# Substitutions in a nanobody against a dipteran sulfurtransferase

The target was a sulfurtransferase from Diptera.

Target sequence: MATYEEVKDIPNHPEKYLFDVRNESELKETGVLPASINIPLSELEKALNLPEEDFAQTYGRVKPAVDAVLIFSCKAGGRAARAANLASTLGFTNAKAYAGSWTEWQAKQS

Starting nanobody, numbered sequentially rather than by an antibody scheme: EVQLVESGGGLVQPGGSLRLSCAASGFPFSMYPMSWVRQAPGKGLEWIGRIPDYGSTNYNPSLESLVTISRDNSKNTLYLQMNSLRAEDTATYYCARNLGYYPSSSGLPGADVWGQGTTVTVSS

All structures and binding outcomes described here were computed, and none was measured.

## 1. Binder position 101

The first design changed tyrosine 101 to leucine in CDR3. The starting nanobody could not be placed reliably on the target, so the contacts of Tyr101 were unknown. The substitution rendered the binder less sticky in the prediction, and the starting sequence remained the baseline. The variant also lacked a reliable pose, leaving no contacts to explain the decline.

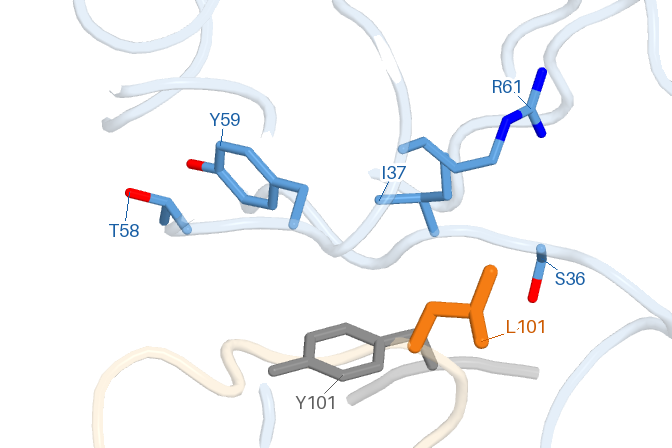
Tyrosine 101 (gray) to leucine (orange), with target residues Ser36, Ile37, Thr58, Tyr59 and Arg61 in blue. These views use one predicted model apiece and draw its polar contacts as dashes; the text goes by what most predictions agree on, which may be fewer bonds.

## 2. Binder position 52

In CDR2, proline 52 to arginine replaced a compact, rigid residue whose contacts were likewise unknown. Next to the baseline, this variant was predicted to bind worse and was set aside. Its placement stayed uncertain. Proline restricts the backbone, so its removal may have loosened the loop.

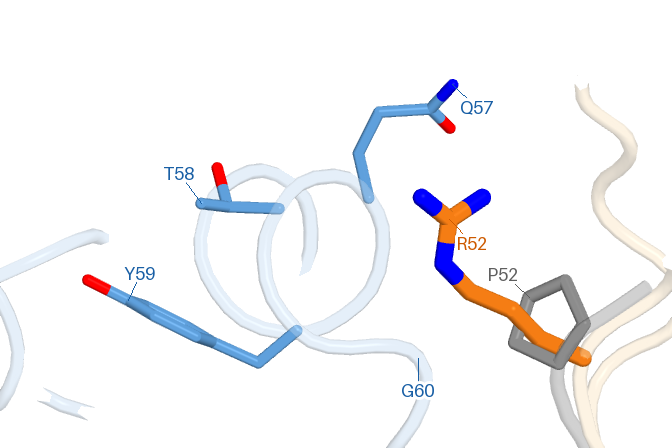
Proline 52 to arginine, with target residues Gln57, Thr58, Tyr59 and Gly60.

## 3. Binder position 99

Leucine 99 to serine made a hydrophobic CDR3 residue, with no assignable contacts, small and polar. It was a losing substitution for predicted binding and was not kept. No dependable pose emerged, so lost hydrophobic packing was only a possible explanation.

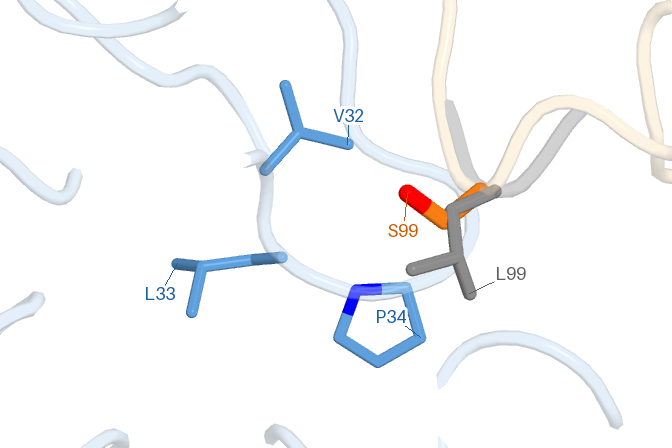
Leucine 99 to serine, beside target residues Val32, Leu33 and Pro34.

## 4. Binder position 56

Serine 56 to arginine lengthened a CDR2 residue whose partners were undefined. With arginine in place, the target was predicted to be engaged better, and this design became the baseline. The complex could now be modelled with confidence, and Arg56 formed a backbone hydrogen bond to target Gln57. That bond may have helped anchor CDR2 against a target helix.

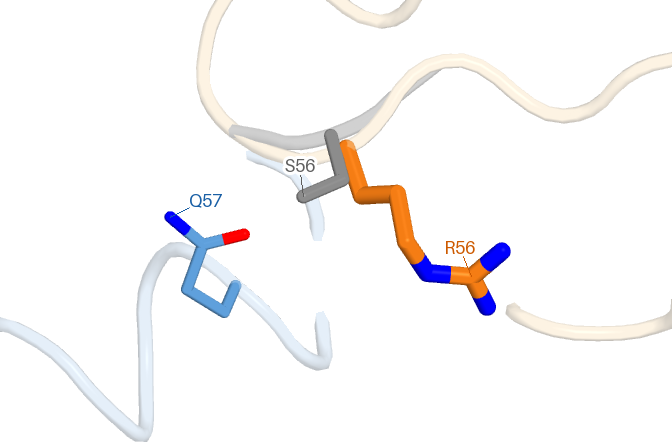
Serine 56 to arginine, with target residue Gln57.

## 5. Binder position 32

Tyrosine 32 to lysine removed a CDR1 ring that rested against target Pro11. This made the modelled binder far less sticky, and tyrosine was retained. The variant had no reliable placement. Aromatic rings stack well against proline, and a flexible, charged chain probably offered a poor substitute for that flat surface.

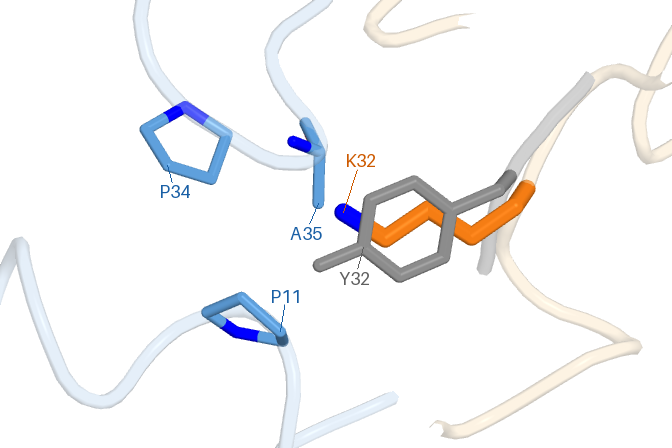
Tyrosine 32 to lysine, laid onto the earlier design's pose, with target residues Pro11, Pro34 and Ala35.

## 6. Binder position 31

Methionine 31 to asparagine altered the CDR1 side chain that lay against target Pro11, Pro14 and Ala35. Compared with the baseline, the variant was predicted to bind far worse and was dropped. Its contacts could not be established. A short, polar amide seemed ill suited to a nonpolar patch that the pliable methionine could cover.

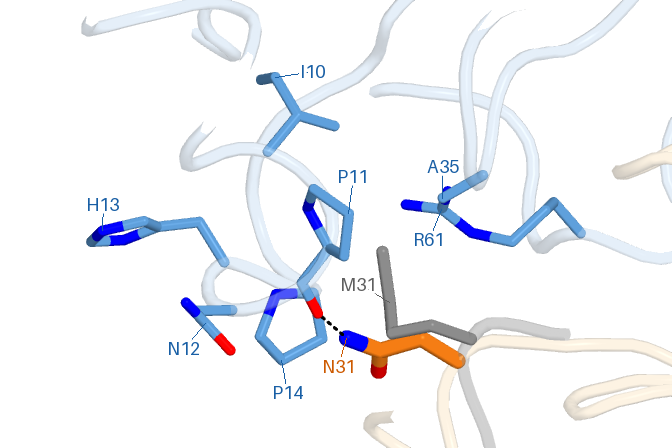
Methionine 31 to asparagine, with target residues including Ile10, Pro11, Pro14 and Ala35.

## 7. Binder position 54

This design changed tyrosine 54 to aspartate in CDR2. Tyr54 touched target Ala56 and shared a backbone-to-backbone hydrogen bond with target Gly60. In predicted binding, the substitution lost by a wide margin, and the baseline stood. No trustworthy pose remained. A negative charge held so close to the backbone may have been costly to shield from water at the interface.

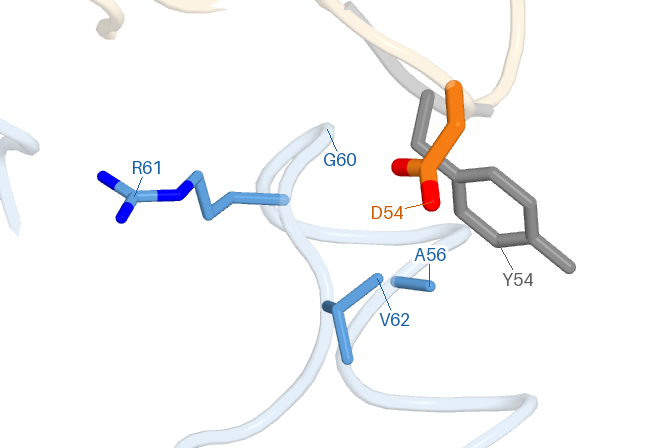
Tyrosine 54 to aspartate, with target residues Ala56, Gly60, Arg61 and Val62.

## 8. Binder position 100

Glycine 100 to asparagine added a side chain where CDR3 only grazed target Val32, Leu33 and Ser36. With asparagine present, computed engagement was far poorer than for the baseline, so glycine stayed. The binder no longer had a well-defined position. Glycine may have allowed a close approach, or a backbone conformation, that a larger residue could not.

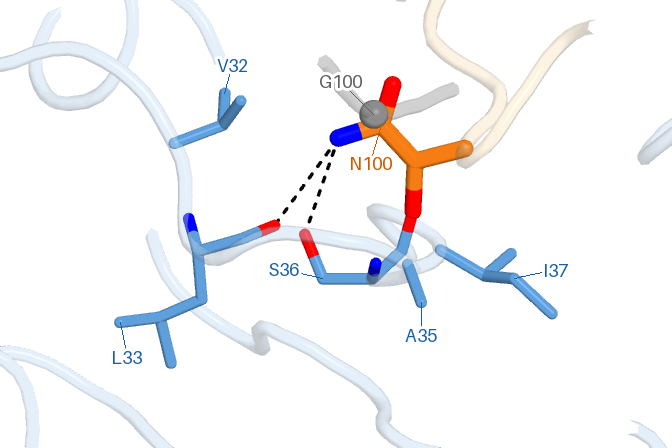
Glycine 100 to asparagine, among target residues Val32, Leu33, Ala35, Ser36 and Ile37.

## 9. Binder position 32

Tyrosine 32 to leucine put an aliphatic side chain in place of the CDR1 ring on target Pro11. The substitution left the binder far less sticky in the model and was rejected. Its pose was unresolved. Since leucine and lysine both fared badly, the position appeared to need tyrosine's shape or aromatic character, beyond hydrophobicity alone.

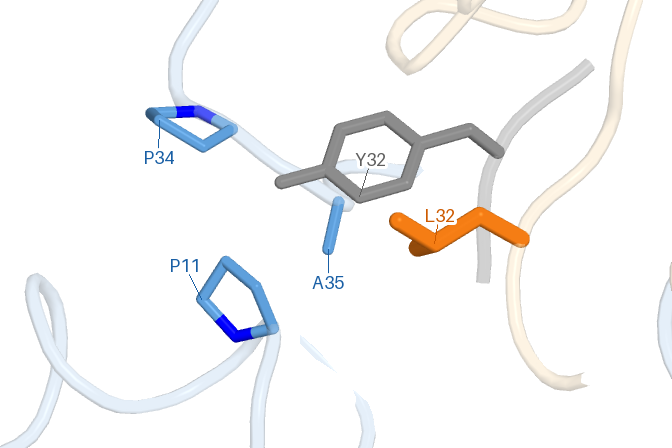
Tyrosine 32 to leucine, with target residues Pro11, Pro34 and Ala35.

## 10. Binder position 55

Glycine 55 to threonine introduced a branched residue where CDR2 brushed target Ala56 and Gln57. Relative to the baseline, predicted binding was worse, and glycine was kept. Thr55 made no persistent target contact, and the backbone hydrogen bond between binder Tyr54 and target Gly60 disappeared. Threonine's narrower range of backbone angles probably reshaped the turn at its neighbor's expense.

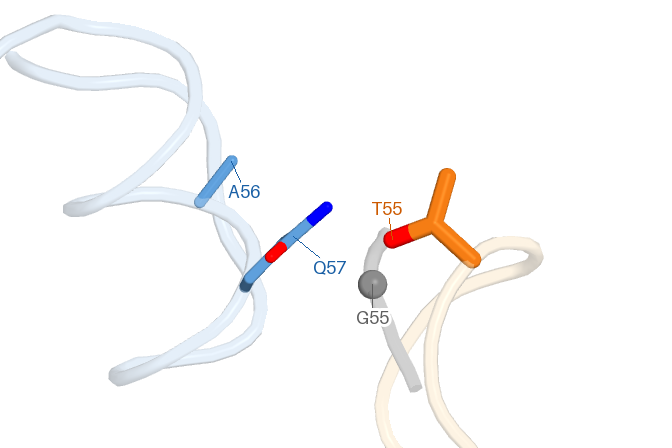
Glycine 55 to threonine, beside target residues Ala56 and Gln57.

## 11. Binder position 99

Leucine 99 to isoleucine moved a side-chain branch closer to the CDR3 backbone. In the baseline, Leu99 packed against target Val32 and Pro34 and made a main-chain hydrogen bond with target Ala35. The substitution was a heavy loser for predicted binding and was discarded. The variant could not be positioned with confidence. Together with the serine result, this suggested that leucine's particular shape mattered.

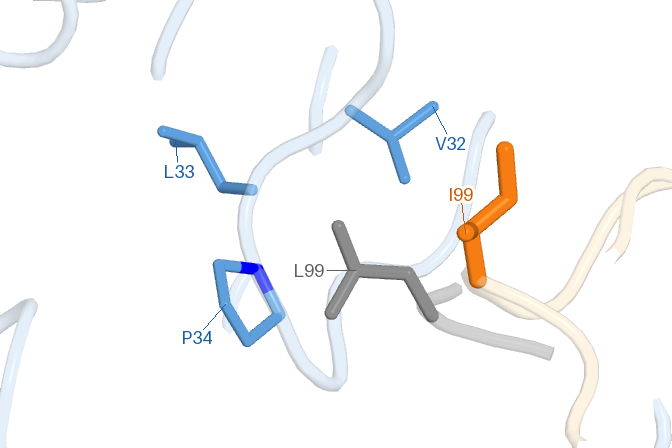
Leucine 99 to isoleucine, with target residues Val32, Leu33 and Pro34.

## 12. Binder position 54

Tyrosine 54 to glutamine placed a neutral amide at the CDR2 site that touched target Ala56 and bonded to the backbone of target Gly60. With glutamine in place, the target was engaged better in the prediction, and this design became the baseline. Gln54 kept both interactions and added packing against target Gly60, Arg61 and Val62, while binder Tyr101 gained contact with target Arg61. A slimmer, uncharged side chain probably fitted this target loop better than either the ring or aspartate.

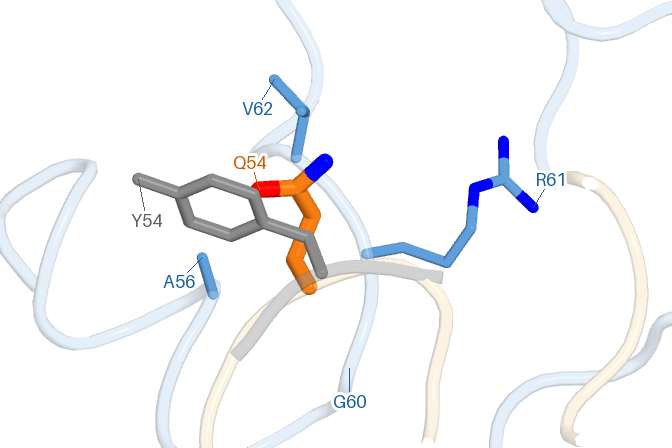
Tyrosine 54 to glutamine, with target residues Ala56, Gly60, Arg61 and Val62.

## 13. Binder position 100

Glycine 100 to glutamine enlarged the CDR3 residue that lightly touched target Val32, Leu33, Ala35 and Ser36. The change rendered the binder far less sticky by prediction and was not adopted. As with asparagine, no reliable pose was found, supporting the inference that there was little room for a side chain here.

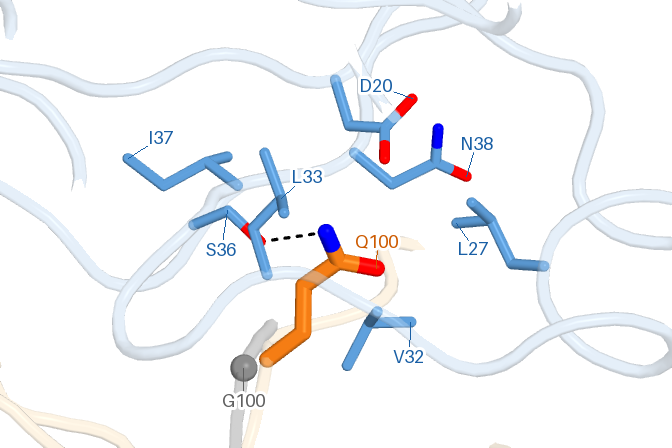
Glycine 100 to glutamine, with target residues including Val32, Leu33, Ser36 and Asn38.

## 14. Binder position 109

Proline 109 to tryptophan replaced a CDR3 residue that had no lasting contact with the target. Next to the baseline, the variant was predicted to bind far better, and it was carried forward. Trp109 lay against target Leu27, Lys28 and Val32, although binder Gln54 lost its packing against target Gly60. The broad indole likely covered nonpolar surface that proline had left unused, perhaps including the aliphatic part of the lysine.

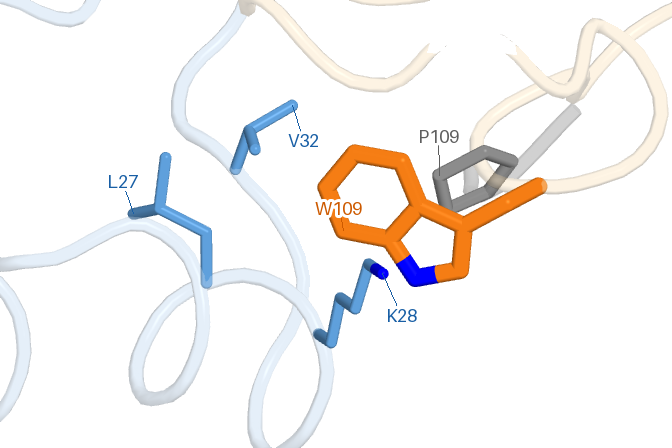
Proline 109 to tryptophan, with target residues Leu27, Lys28 and Val32.

## 15. Binder position 31

Methionine 31 to tryptophan brought a large ring to the CDR1 contact with target Pro11, Pro14 and Ala35. With tryptophan there, modelled engagement fell far below that of the baseline, and methionine was retained. The pose became uncertain. Because asparagine had also fared badly, the site seemed to require a nonpolar side chain that was flexible and moderate in size.

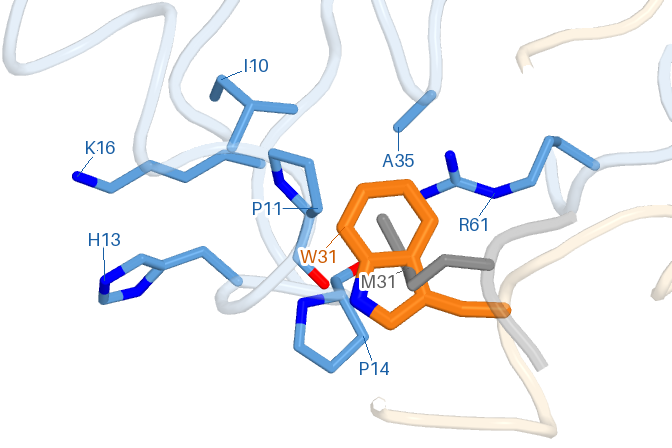
Methionine 31 to tryptophan, with target residues including Ile10, Pro11, Pro14 and Ala35.

## 16. Binder position 102

Tyrosine 102 to isoleucine changed a CDR3 residue that only skimmed target Asn38. The substitution made the binder stickier in the prediction, giving a new baseline. Ile102 nestled against target Glu24, Leu27, Val32 and Asn38. Binder Tyr101 exchanged its packing against target Ile37 and Arg61 for target Tyr59, binder Pro103 met target Asn38, and binder Ser105 gained a hydrogen bond to target Lys28. The more compact side chain may have let the whole loop settle more favorably.

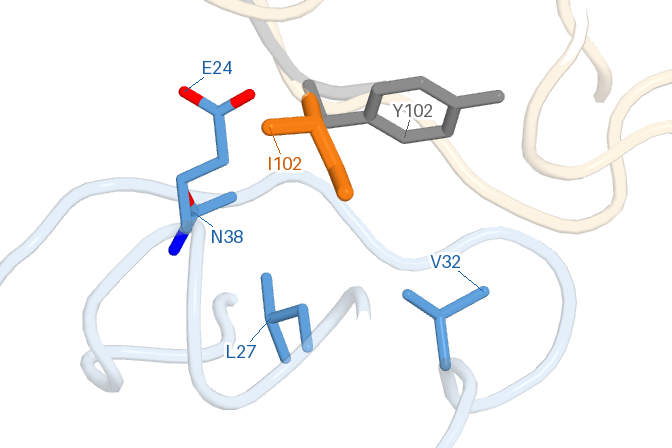
Tyrosine 102 to isoleucine, with target residues Glu24, Leu27, Val32 and Asn38.

## 17. Binder position 54

Glutamine 54 to threonine shortened the CDR2 residue that now touched target Arg61 and Val62 and bonded to the backbone of target Gly60. The variant was predicted to bind about as well as the baseline, which was left unchanged. Thr54 preserved the hydrogen bond and the contact with target Arg61, but not that with Val62. Reaching target Val62 therefore appeared dispensable for a modest, uncharged side chain.

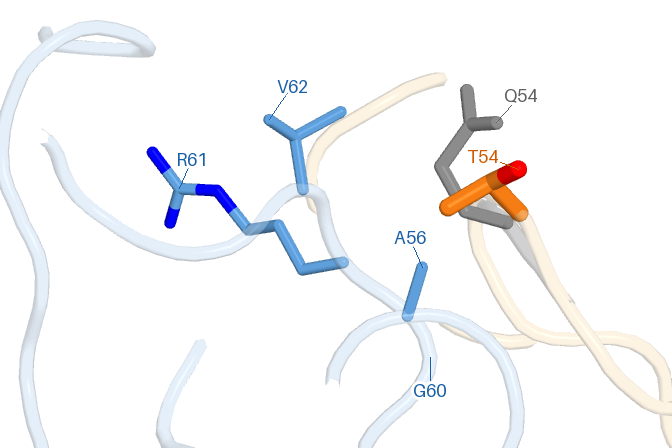
Glutamine 54 to threonine, with target residues Ala56, Gly60, Arg61 and Val62.

## The best design and the target's preferences

Design 16 was the best overall, combining serine 56 to arginine, tyrosine 54 to glutamine, proline 109 to tryptophan and tyrosine 102 to isoleucine. It was predicted to bind far better than the starting nanobody, with a confidently modelled interface.

Final sequence: EVQLVESGGGLVQPGGSLRLSCAASGFPFSMYPMSWVRQAPGKGLEWIGRIPDQGRTNYNPSLESLVTISRDNSKNTLYLQMNSLRAEDTATYYCARNLGYIPSSSGLWGADVWGQGTTVTVSS

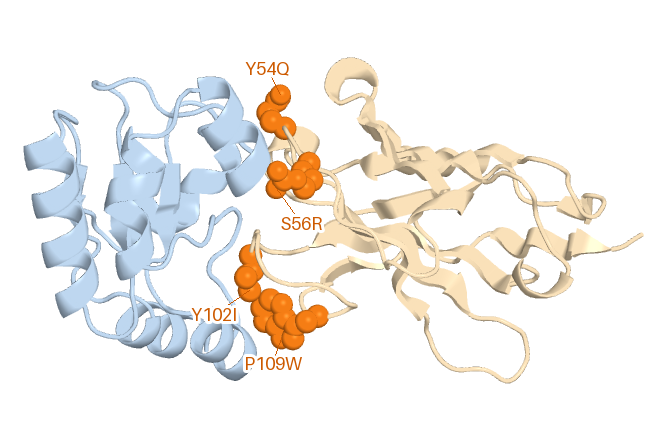
The final complex, with the target pale blue, the binder pale orange and the substituted side chains as orange spheres.

In CDR1, the predictions favored flexible, nonpolar Met31 and aromatic Tyr32 on the patch around target Pro11. In CDR2, they favored Pro52, uncharged glutamine or threonine at position 54, Gly55 and Arg56, in a loop whose backbone bonded to target Gln57 and Gly60. In CDR3, they favored Leu99, Gly100 and Tyr101, a segment whose backbone bonded to target Ala35, Ser36 and Asn38, together with hydrophobic Ile102 and Trp109 over target Leu27 and Val32.

The predictions disfavored the side chains tried at binder glycines 55 and 100, aspartate at 54, loss of the rings at 32 and 101, and changes of shape or polarity at 31 and 99. They rewarded a large hydrophobic group at position 109, where open target surface lay within reach, but penalized it at position 31, where methionine already packed against the target.